The target is a carboxymuconolactone decarboxylase from Actinomycetota.

Target sequence: MRSSRRRLSFGTQPTKGATMAASADTPVLDLLSSMTAESVVVSGLDPQSLMVARIAALVATDAPAISYVLNLEAAVEAGIDATQVQGVLTAVAPIVGTVRVASALGKIADALEIELEIAELQAQSEE

Starting nanobody, numbered sequentially along the chain: EVQLVESGGGQVETGGSLRLSCQASGSTHEIIGMAWFRQRPGKEREFVATINLITGLTTYGSSVKGRFTISRDNAKSTVYLQMNSLKPEDTAVYYCYAKMFRRSSWGQGTQVTVSS

This is the structural model for those sequences.
């Protein structure tokens, strides 16, 4: 699967999903996504317990923003809401300390501010 | 899918107050932030206020800071905009906005008219 998108032919597709390729695209992110999915299957935890554990681990390790985004999205798909995310941050604070919790809050706040700027620009161009 | 319904708009005199409400329904657990935007006559839609539902942080547009307050009902997916010291320049249609990670939703808007 060496394919791409500005060209033509490898045969899956869209069927074309093939893959192997394509453009180099993001082999490290692809591996990380695969590990994340496989870990879900193997862990034997129910989806909400799994995502609570993962959020706690992100805070404890001071994970980069991309890891927060990917795992918070999965947590919401598992049925965890914003109040429950607050609860996880609150629950781990005595263990991980205020700096790690503040770092997590900052990454989450910055993501929303960017989305609101995009929404404003999109609303202006649609009018 | 998230639906938003605004209420609380109306007509008020300069210096008066109004409180807008936005009720969210549907997949409300997916909402990570809620905001108010407005469109004044002849102008483009502009940001008014937001609350991040994960962090609790609020942010305001410069023209309304100190006069408007966004808040939420902790037990419900309802967000409020308390508008004090209203001016004729605040006359607009006010829209509720909800952000999920990959989606967003807009309300239909509620008219606020501030008369001199």

All structures and binding effects here are computed predictions, not laboratory measurements.

## Ile32→Leu + Tyr97→Lys

For the Ile32→Leu + Tyr97→Lys mutant, predicted binding shows a loss relative to the parent, here the starting nanobody. Ile32 in CDR1 only grazes the target's Leu112, while Tyr97 in CDR3 rests on its Leu116 and Ala119. The mutant has no reliable docked position. A charge may suit that nonpolar patch poorly, though either substitution could be responsible.

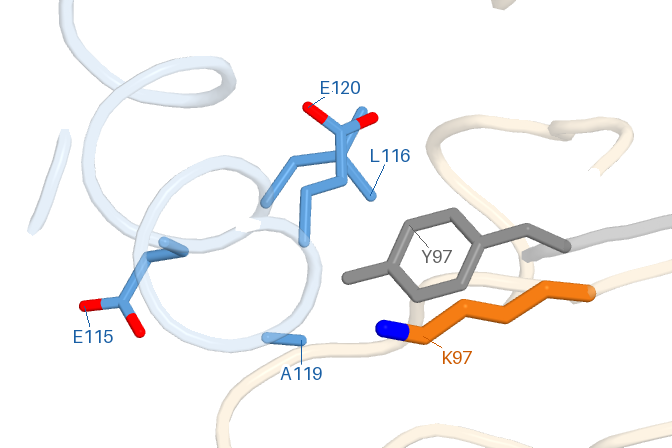
Tyr97→Lys near target Leu116 and Ala119, with the old side chain gray, the new one orange and target residues blue. Each close-up shows one of several predicted models, with close polar atoms joined by dashes; the description keeps to bonds found in a majority of the models.

## Thr55→Tyr

Calculations indicate that Thr55→Tyr disfavors complex formation. In the parent, this CDR2 threonine nestles against the target's Leu105, Ile108 and Ala109. With tyrosine the placement becomes uncertain, perhaps because the ring needs more room than the helix surface offers.

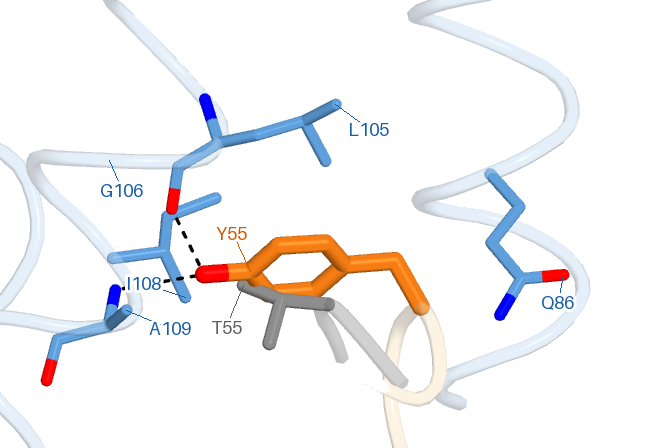
Thr55→Tyr beside target Leu105, Ile108 and Ala109.

## Gly33→Val

Introduced into CDR1, Gly33→Val compromises predicted affinity. Gly33 just brushes the target's Leu112, and adding a greasy side chain yields no convincing complex. The position may need glycine's small size or backbone freedom.

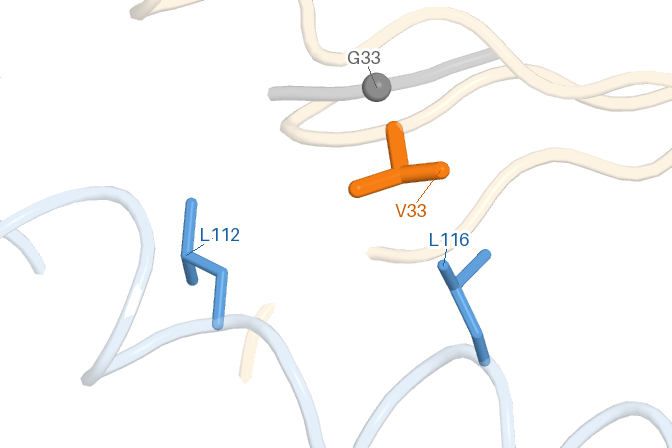
Gly33→Val with target Leu112 and Leu116.

## Gly33→Lys

Gly33→Lys reduces modelled binding relative to the parent. The glancing contact with the target's Leu112 again gives way to uncertain docking. Since both a branched nonpolar residue and a flexible charged one lose, losing glycine itself is the likely problem.

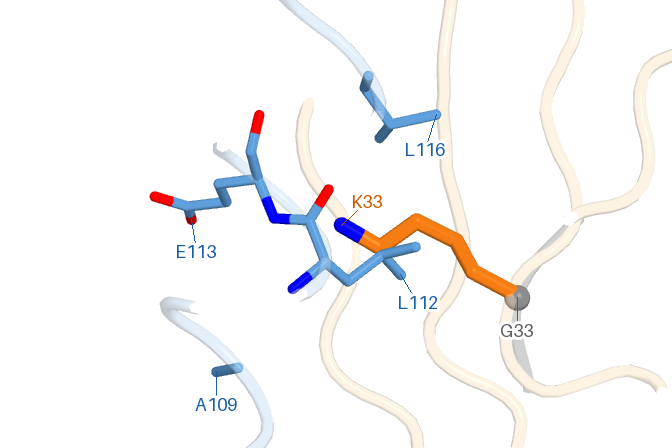
Gly33→Lys overlaid on the parent's pose, near target Leu112, Glu113 and Leu116.

## Thr55→Ile + Phe101→Asp

For Thr55→Ile + Phe101→Asp, the predicted result is a loss in binding. The parent's Phe101, in CDR3, lies against the target's Leu72, Glu73 and Val76, and the mutant finds no dependable fit. Aspartate would replace a nonpolar ring with a negative charge beside that glutamate, but its effect cannot be separated from that of enlarging Thr55.

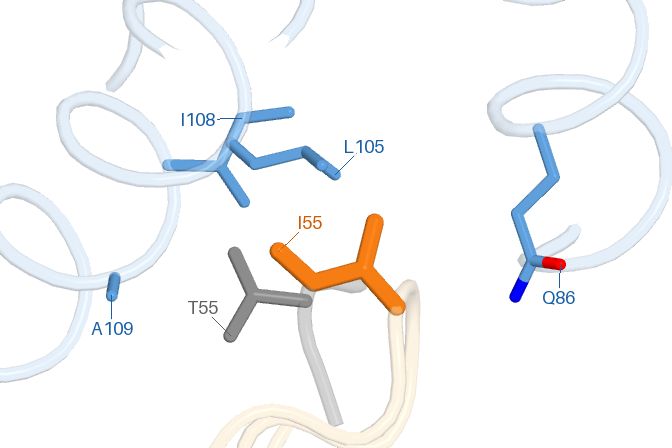
Thr55→Ile beside target Leu105, Ile108 and Ala109.

## Thr55→Phe

Thr55→Phe is calculated to disfavor the complex. Phenylalanine should suit the target's Leu105 and Ile108 chemically, yet threonine's packing gives way to an unresolved arrangement. Tyrosine's hydroxyl was therefore probably not the issue: size, or the loss of threonine's own hydroxyl, fits every replacement so far.

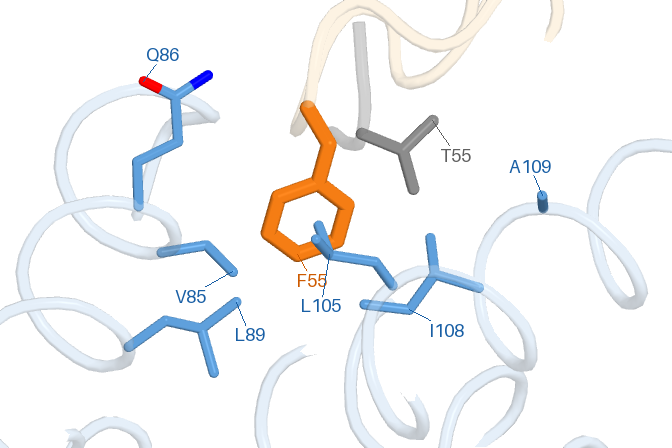
Thr55→Phe among target Leu89, Leu105, Ile108 and Ala109.

## Ile32→Leu + Ile51→Ala

Together, Ile32→Leu + Ile51→Ala compromise predicted affinity. Both binder isoleucines make only marginal contact with the target's Leu112, so direct contacts hardly explain why the mutant cannot be placed reliably. They may instead support the shapes of CDR1 and CDR2.

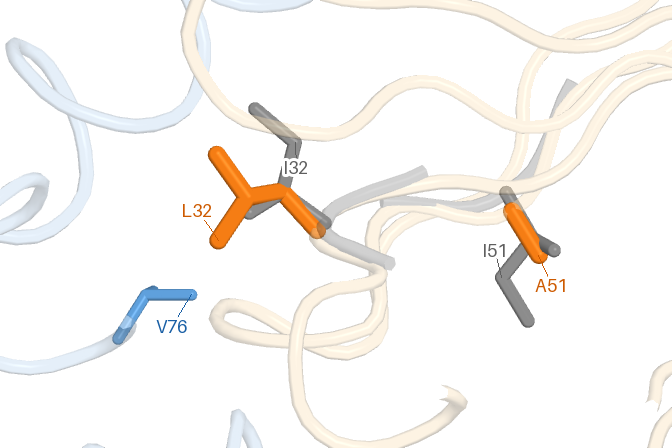
Ile32→Leu + Ile51→Ala, shown with target Val76.

## Phe101→Arg

Phe101→Arg reduces expected binding. Arginine could in principle pair with the target's Glu73, but no well-defined complex emerges. The parent's nonpolar contact with target Leu72 and Val76 seems more useful than a potential charge pair.

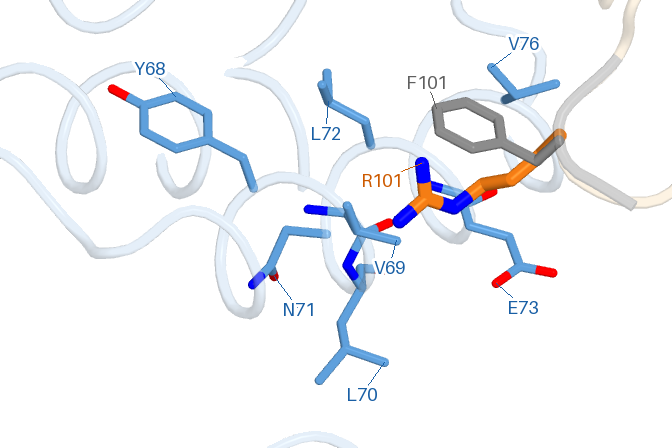
Phe101→Arg overlaid on the parent's pose, near target Leu72, Glu73 and Val76.

## Asn52→Tyr + Phe101→Ile

The Asn52→Tyr + Phe101→Ile mutant comes out behind the parent in predicted binding. Asn52, in CDR2, normally sits against the target's Leu112, where a ring might be crowded. The mutant's docking is uncertain, and this pair alone cannot show which substitution matters.

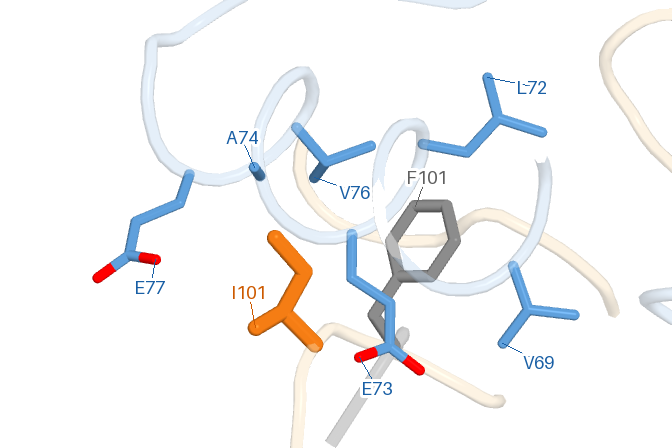
Phe101→Ile near target Leu72, Glu73 and Val76.

## Phe101→Ile

Calculations indicate that Phe101→Ile alone is roughly neutral toward complex formation, so the parent stays. Isoleucine keeps contact with the target's Glu73 and Val76 but lets go of Leu72. The binder's Ile54 picks up that leucine, and its Thr59 gains a hydrogen bond to target Glu113. Position 101 apparently accepts another hydrophobic residue, which points to Asn52→Tyr as the trouble in the previous mutant.

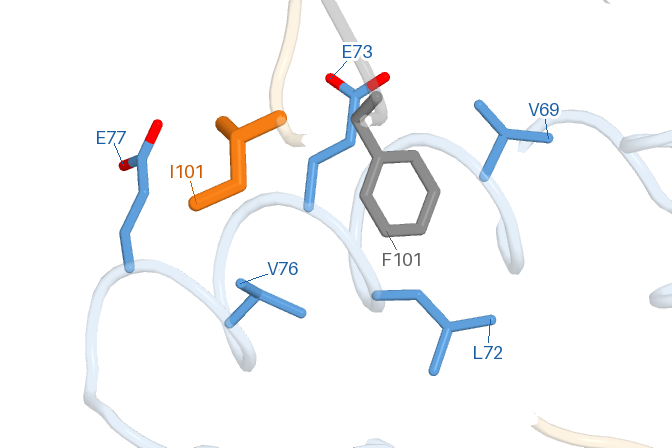
Phe101→Ile with target Leu72, Glu73 and Val76.

## Glu30→Ile + Lys99→His

With Glu30→Ile + Lys99→His, predicted affinity is conserved, and the parent is retained. Ile30 in CDR1 touches the target's Val76 as glutamate did. His99 in CDR3 still lies against target Leu112 and Glu115, but lysine's salt bridge to Glu115 is gone. That bridge may be dispensable, unless Ile30 compensates for it.

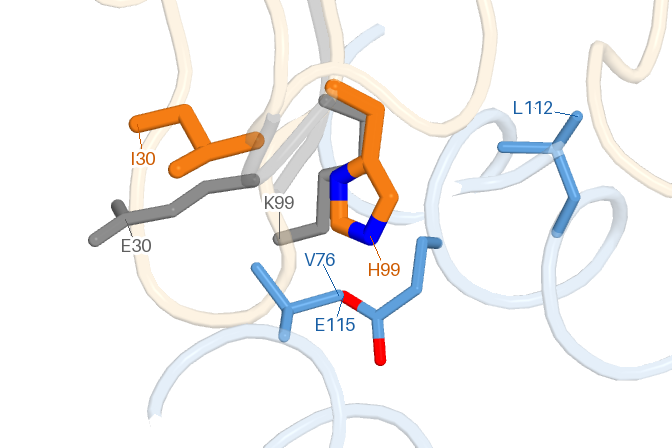
Glu30→Ile + Lys99→His with target Val76, Leu112 and Glu115.

## Asn52→Tyr + Thr55→Asp

Asn52→Tyr + Thr55→Asp lowers modelled binding. The parent's compact residues meet the target's Leu112 and neighboring Leu105, Ile108 and Ala109, whereas the mutant has no trustworthy placement. Added bulk and a charge against nonpolar side chains are both plausible causes.

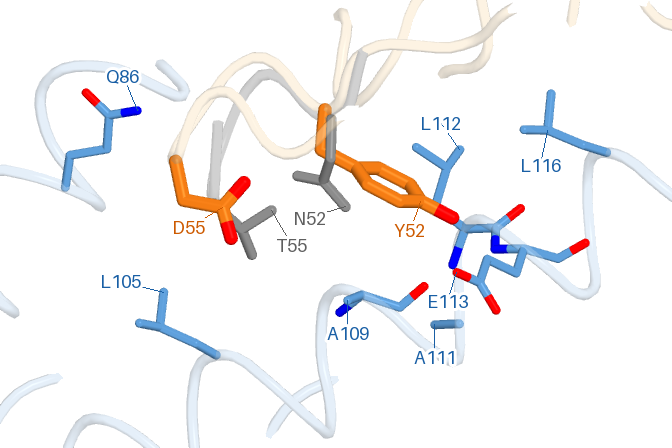
Asn52→Tyr + Thr55→Asp overlaid on the parent's pose, near target Leu105, Ala109 and Leu112.

## Asn52→Ser

For Asn52→Ser, the prediction is a loss of binding relative to the parent. Serine is small and polar, yet no clear complex replaces the one in which asparagine meets the target's Leu112. With smaller and larger residues both faring poorly, asparagine's particular shape or hydrogen bonding may matter.

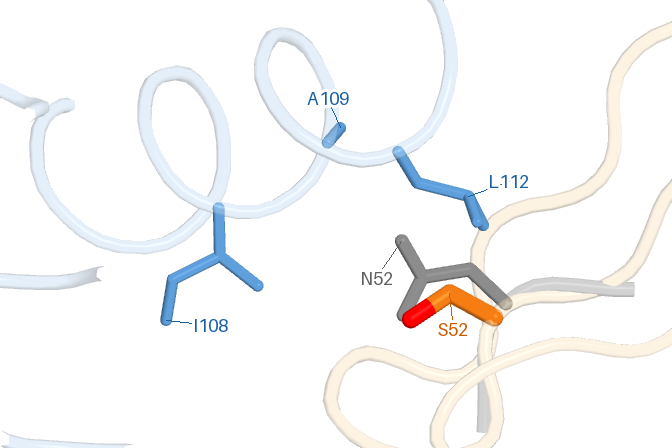
Asn52→Ser near target Ile108, Ala109 and Leu112.

## Leu53→Phe + Arg102→Lys

Calculations indicate that Leu53→Phe + Arg102→Lys favors complex formation, and this mutant becomes the parent. Phe53 in CDR2 keeps leucine's backbone hydrogen bond to the target's Gln86. Lys102 in CDR3 keeps arginine's packing and salt bridge with target Glu73. These unchanged contacts do not explain the gain, and neither substitution can be credited alone.

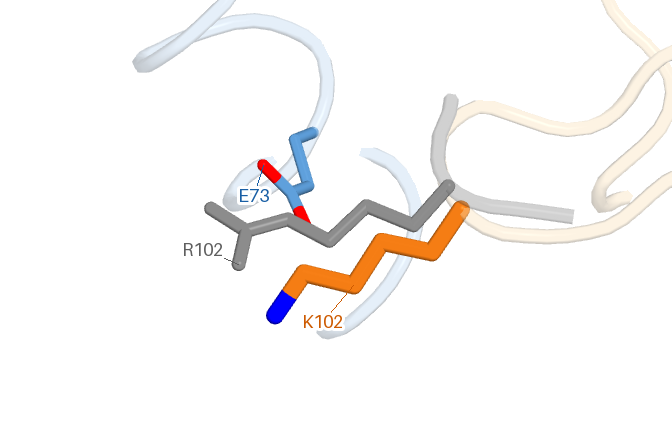
Arg102→Lys beside target Glu73.

## Leu57→Pro

Introduced into the new parent, Leu57→Pro severely compromises predicted affinity. Leu57 only skims the target's Ala109, yet the mutant lacks a credible docking position. Proline restricts the backbone and removes its amide hydrogen, so it may distort CDR2.

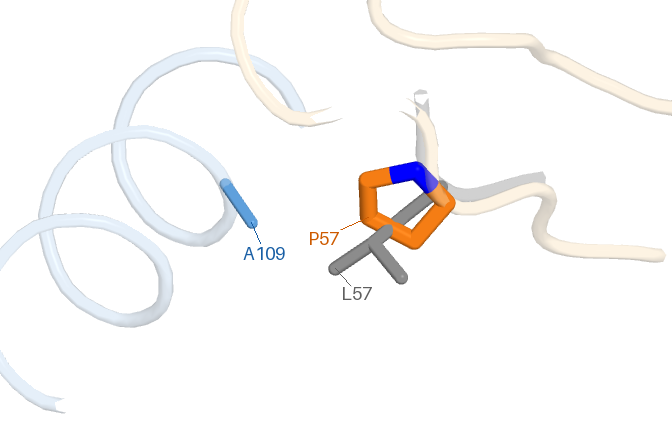
Leu57→Pro near target Ala82's neighboring surface at Ala109.

## Phe53→Trp

Phe53→Trp reduces computed binding. Tryptophan gains contact with the target's Ala82, but the backbone hydrogen bond to target Gln86 disappears. The larger ring may displace the loop, giving up a bond that leucine and phenylalanine both allow.

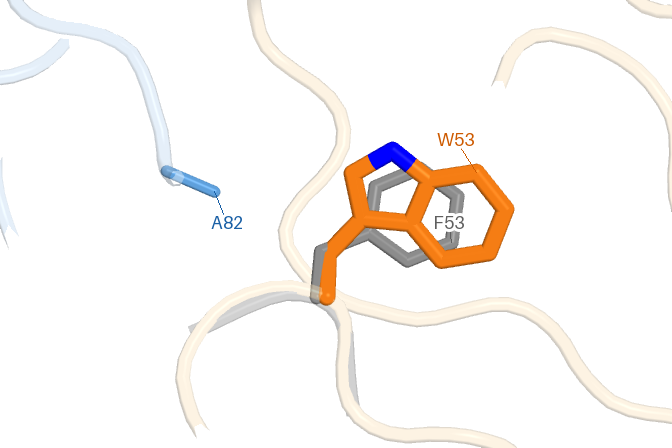
Phe53→Trp beside target Ala82.

## Asn52→Leu + Met100→Ala

For Asn52→Leu + Met100→Ala, predicted binding falls far below the parent's. Leucine looks like a natural partner for the target's Leu112, but the complex becomes ill-defined. This fits a specific need for Asn52. However, Met100 has no consistent target contact and could be shaping CDR3, so its loss may contribute.

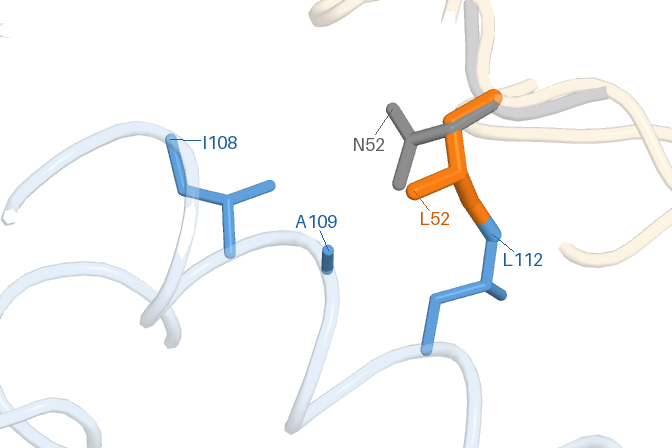
Asn52→Leu near target Ile108, Ala109 and Leu112.

## Lys99→Glu

Calculations indicate that Lys99→Glu strongly favors complex formation, and the substitution is kept. Glu99 still rests against the target's Leu112 and Glu115, but the salt bridge becomes a close approach of like charges, which would normally be unfavorable.

The surrounding packing also shifts. The binder's Ala35 reaches target Leu116, and Phe101 trades target Val76 for Ala111 and Glu115. The binder's His29 loses its packing against target Gly79, as Thr55 does against Ala109. This reseating may outweigh the repulsion, though the contacts do not establish why. Histidine also gave up the bridge, in a mutant with no predicted gain, so removing it is probably not the whole story.

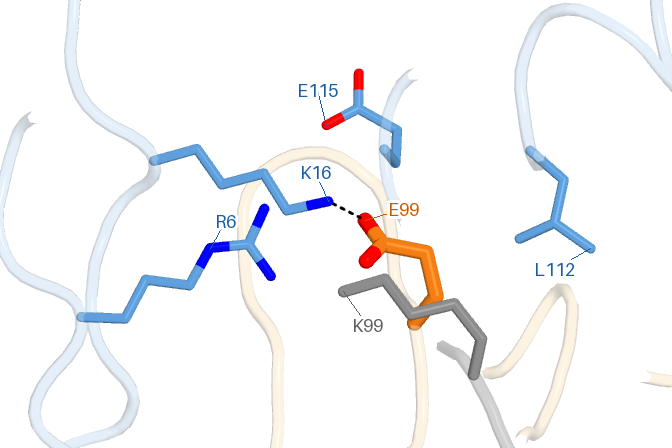
Lys99→Glu with target Arg6, Lys16, Leu112 and Glu115.

## What the target wants

The best design carries Leu53→Phe + Lys99→Glu + Arg102→Lys. Its predicted binding is far better than the starting nanobody's, and its interface is modelled with confidence.

Final sequence: EVQLVESGGGQVETGGSLRLSCQASGSTHEIIGMAWFRQRPGKEREFVATINFITGLTTYGSSVKGRFTISRDNAKSTVYLQMNSLKPEDTAVYYCYAEMFKRSSWGQGTQVTVSS

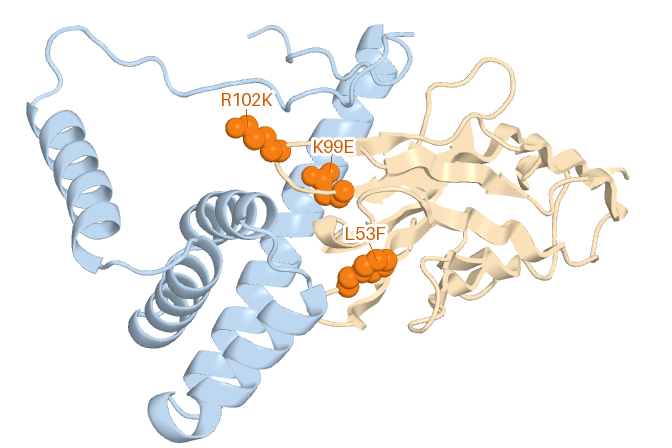
The final complex, with the target pale blue, the binder pale orange and side chains that differ from the start as orange spheres.

The predictions favor close packing along the target's largely nonpolar helical surface. In CDR2, that means keeping Asn52 against target Leu112, Ile54 against Ala82, Val85 and Ile108, and a compact Thr55 against Leu105 and Ile108. Binder position 53 suits phenylalanine or leucine, which preserve the backbone bond to target Gln86.

In CDR3, the predictions favor glutamate at 99 and a hydrophobic residue at 101, where phenylalanine finally contacts target Val69, Leu72, Glu73, Ala111 and Glu115. Tyr97 covers target Leu116 and Ala119. Lys102 touches target Glu73, while the final salt bridge runs from the binder's Arg103 to target Glu77. The framework's Phe37, Arg45, Phe47 and Trp106 extend the interface along target Leu116 to Gln124, although none of them was varied.

The predictions argue against side chains at binder position 33, replacing Asn52, rings at 55, tryptophan at 53, proline at 57 and charge at 101. They also caution against judging a residue by its nearest partner: Glu99 looks mismatched beside the target's Glu115, yet brings the largest predicted gain.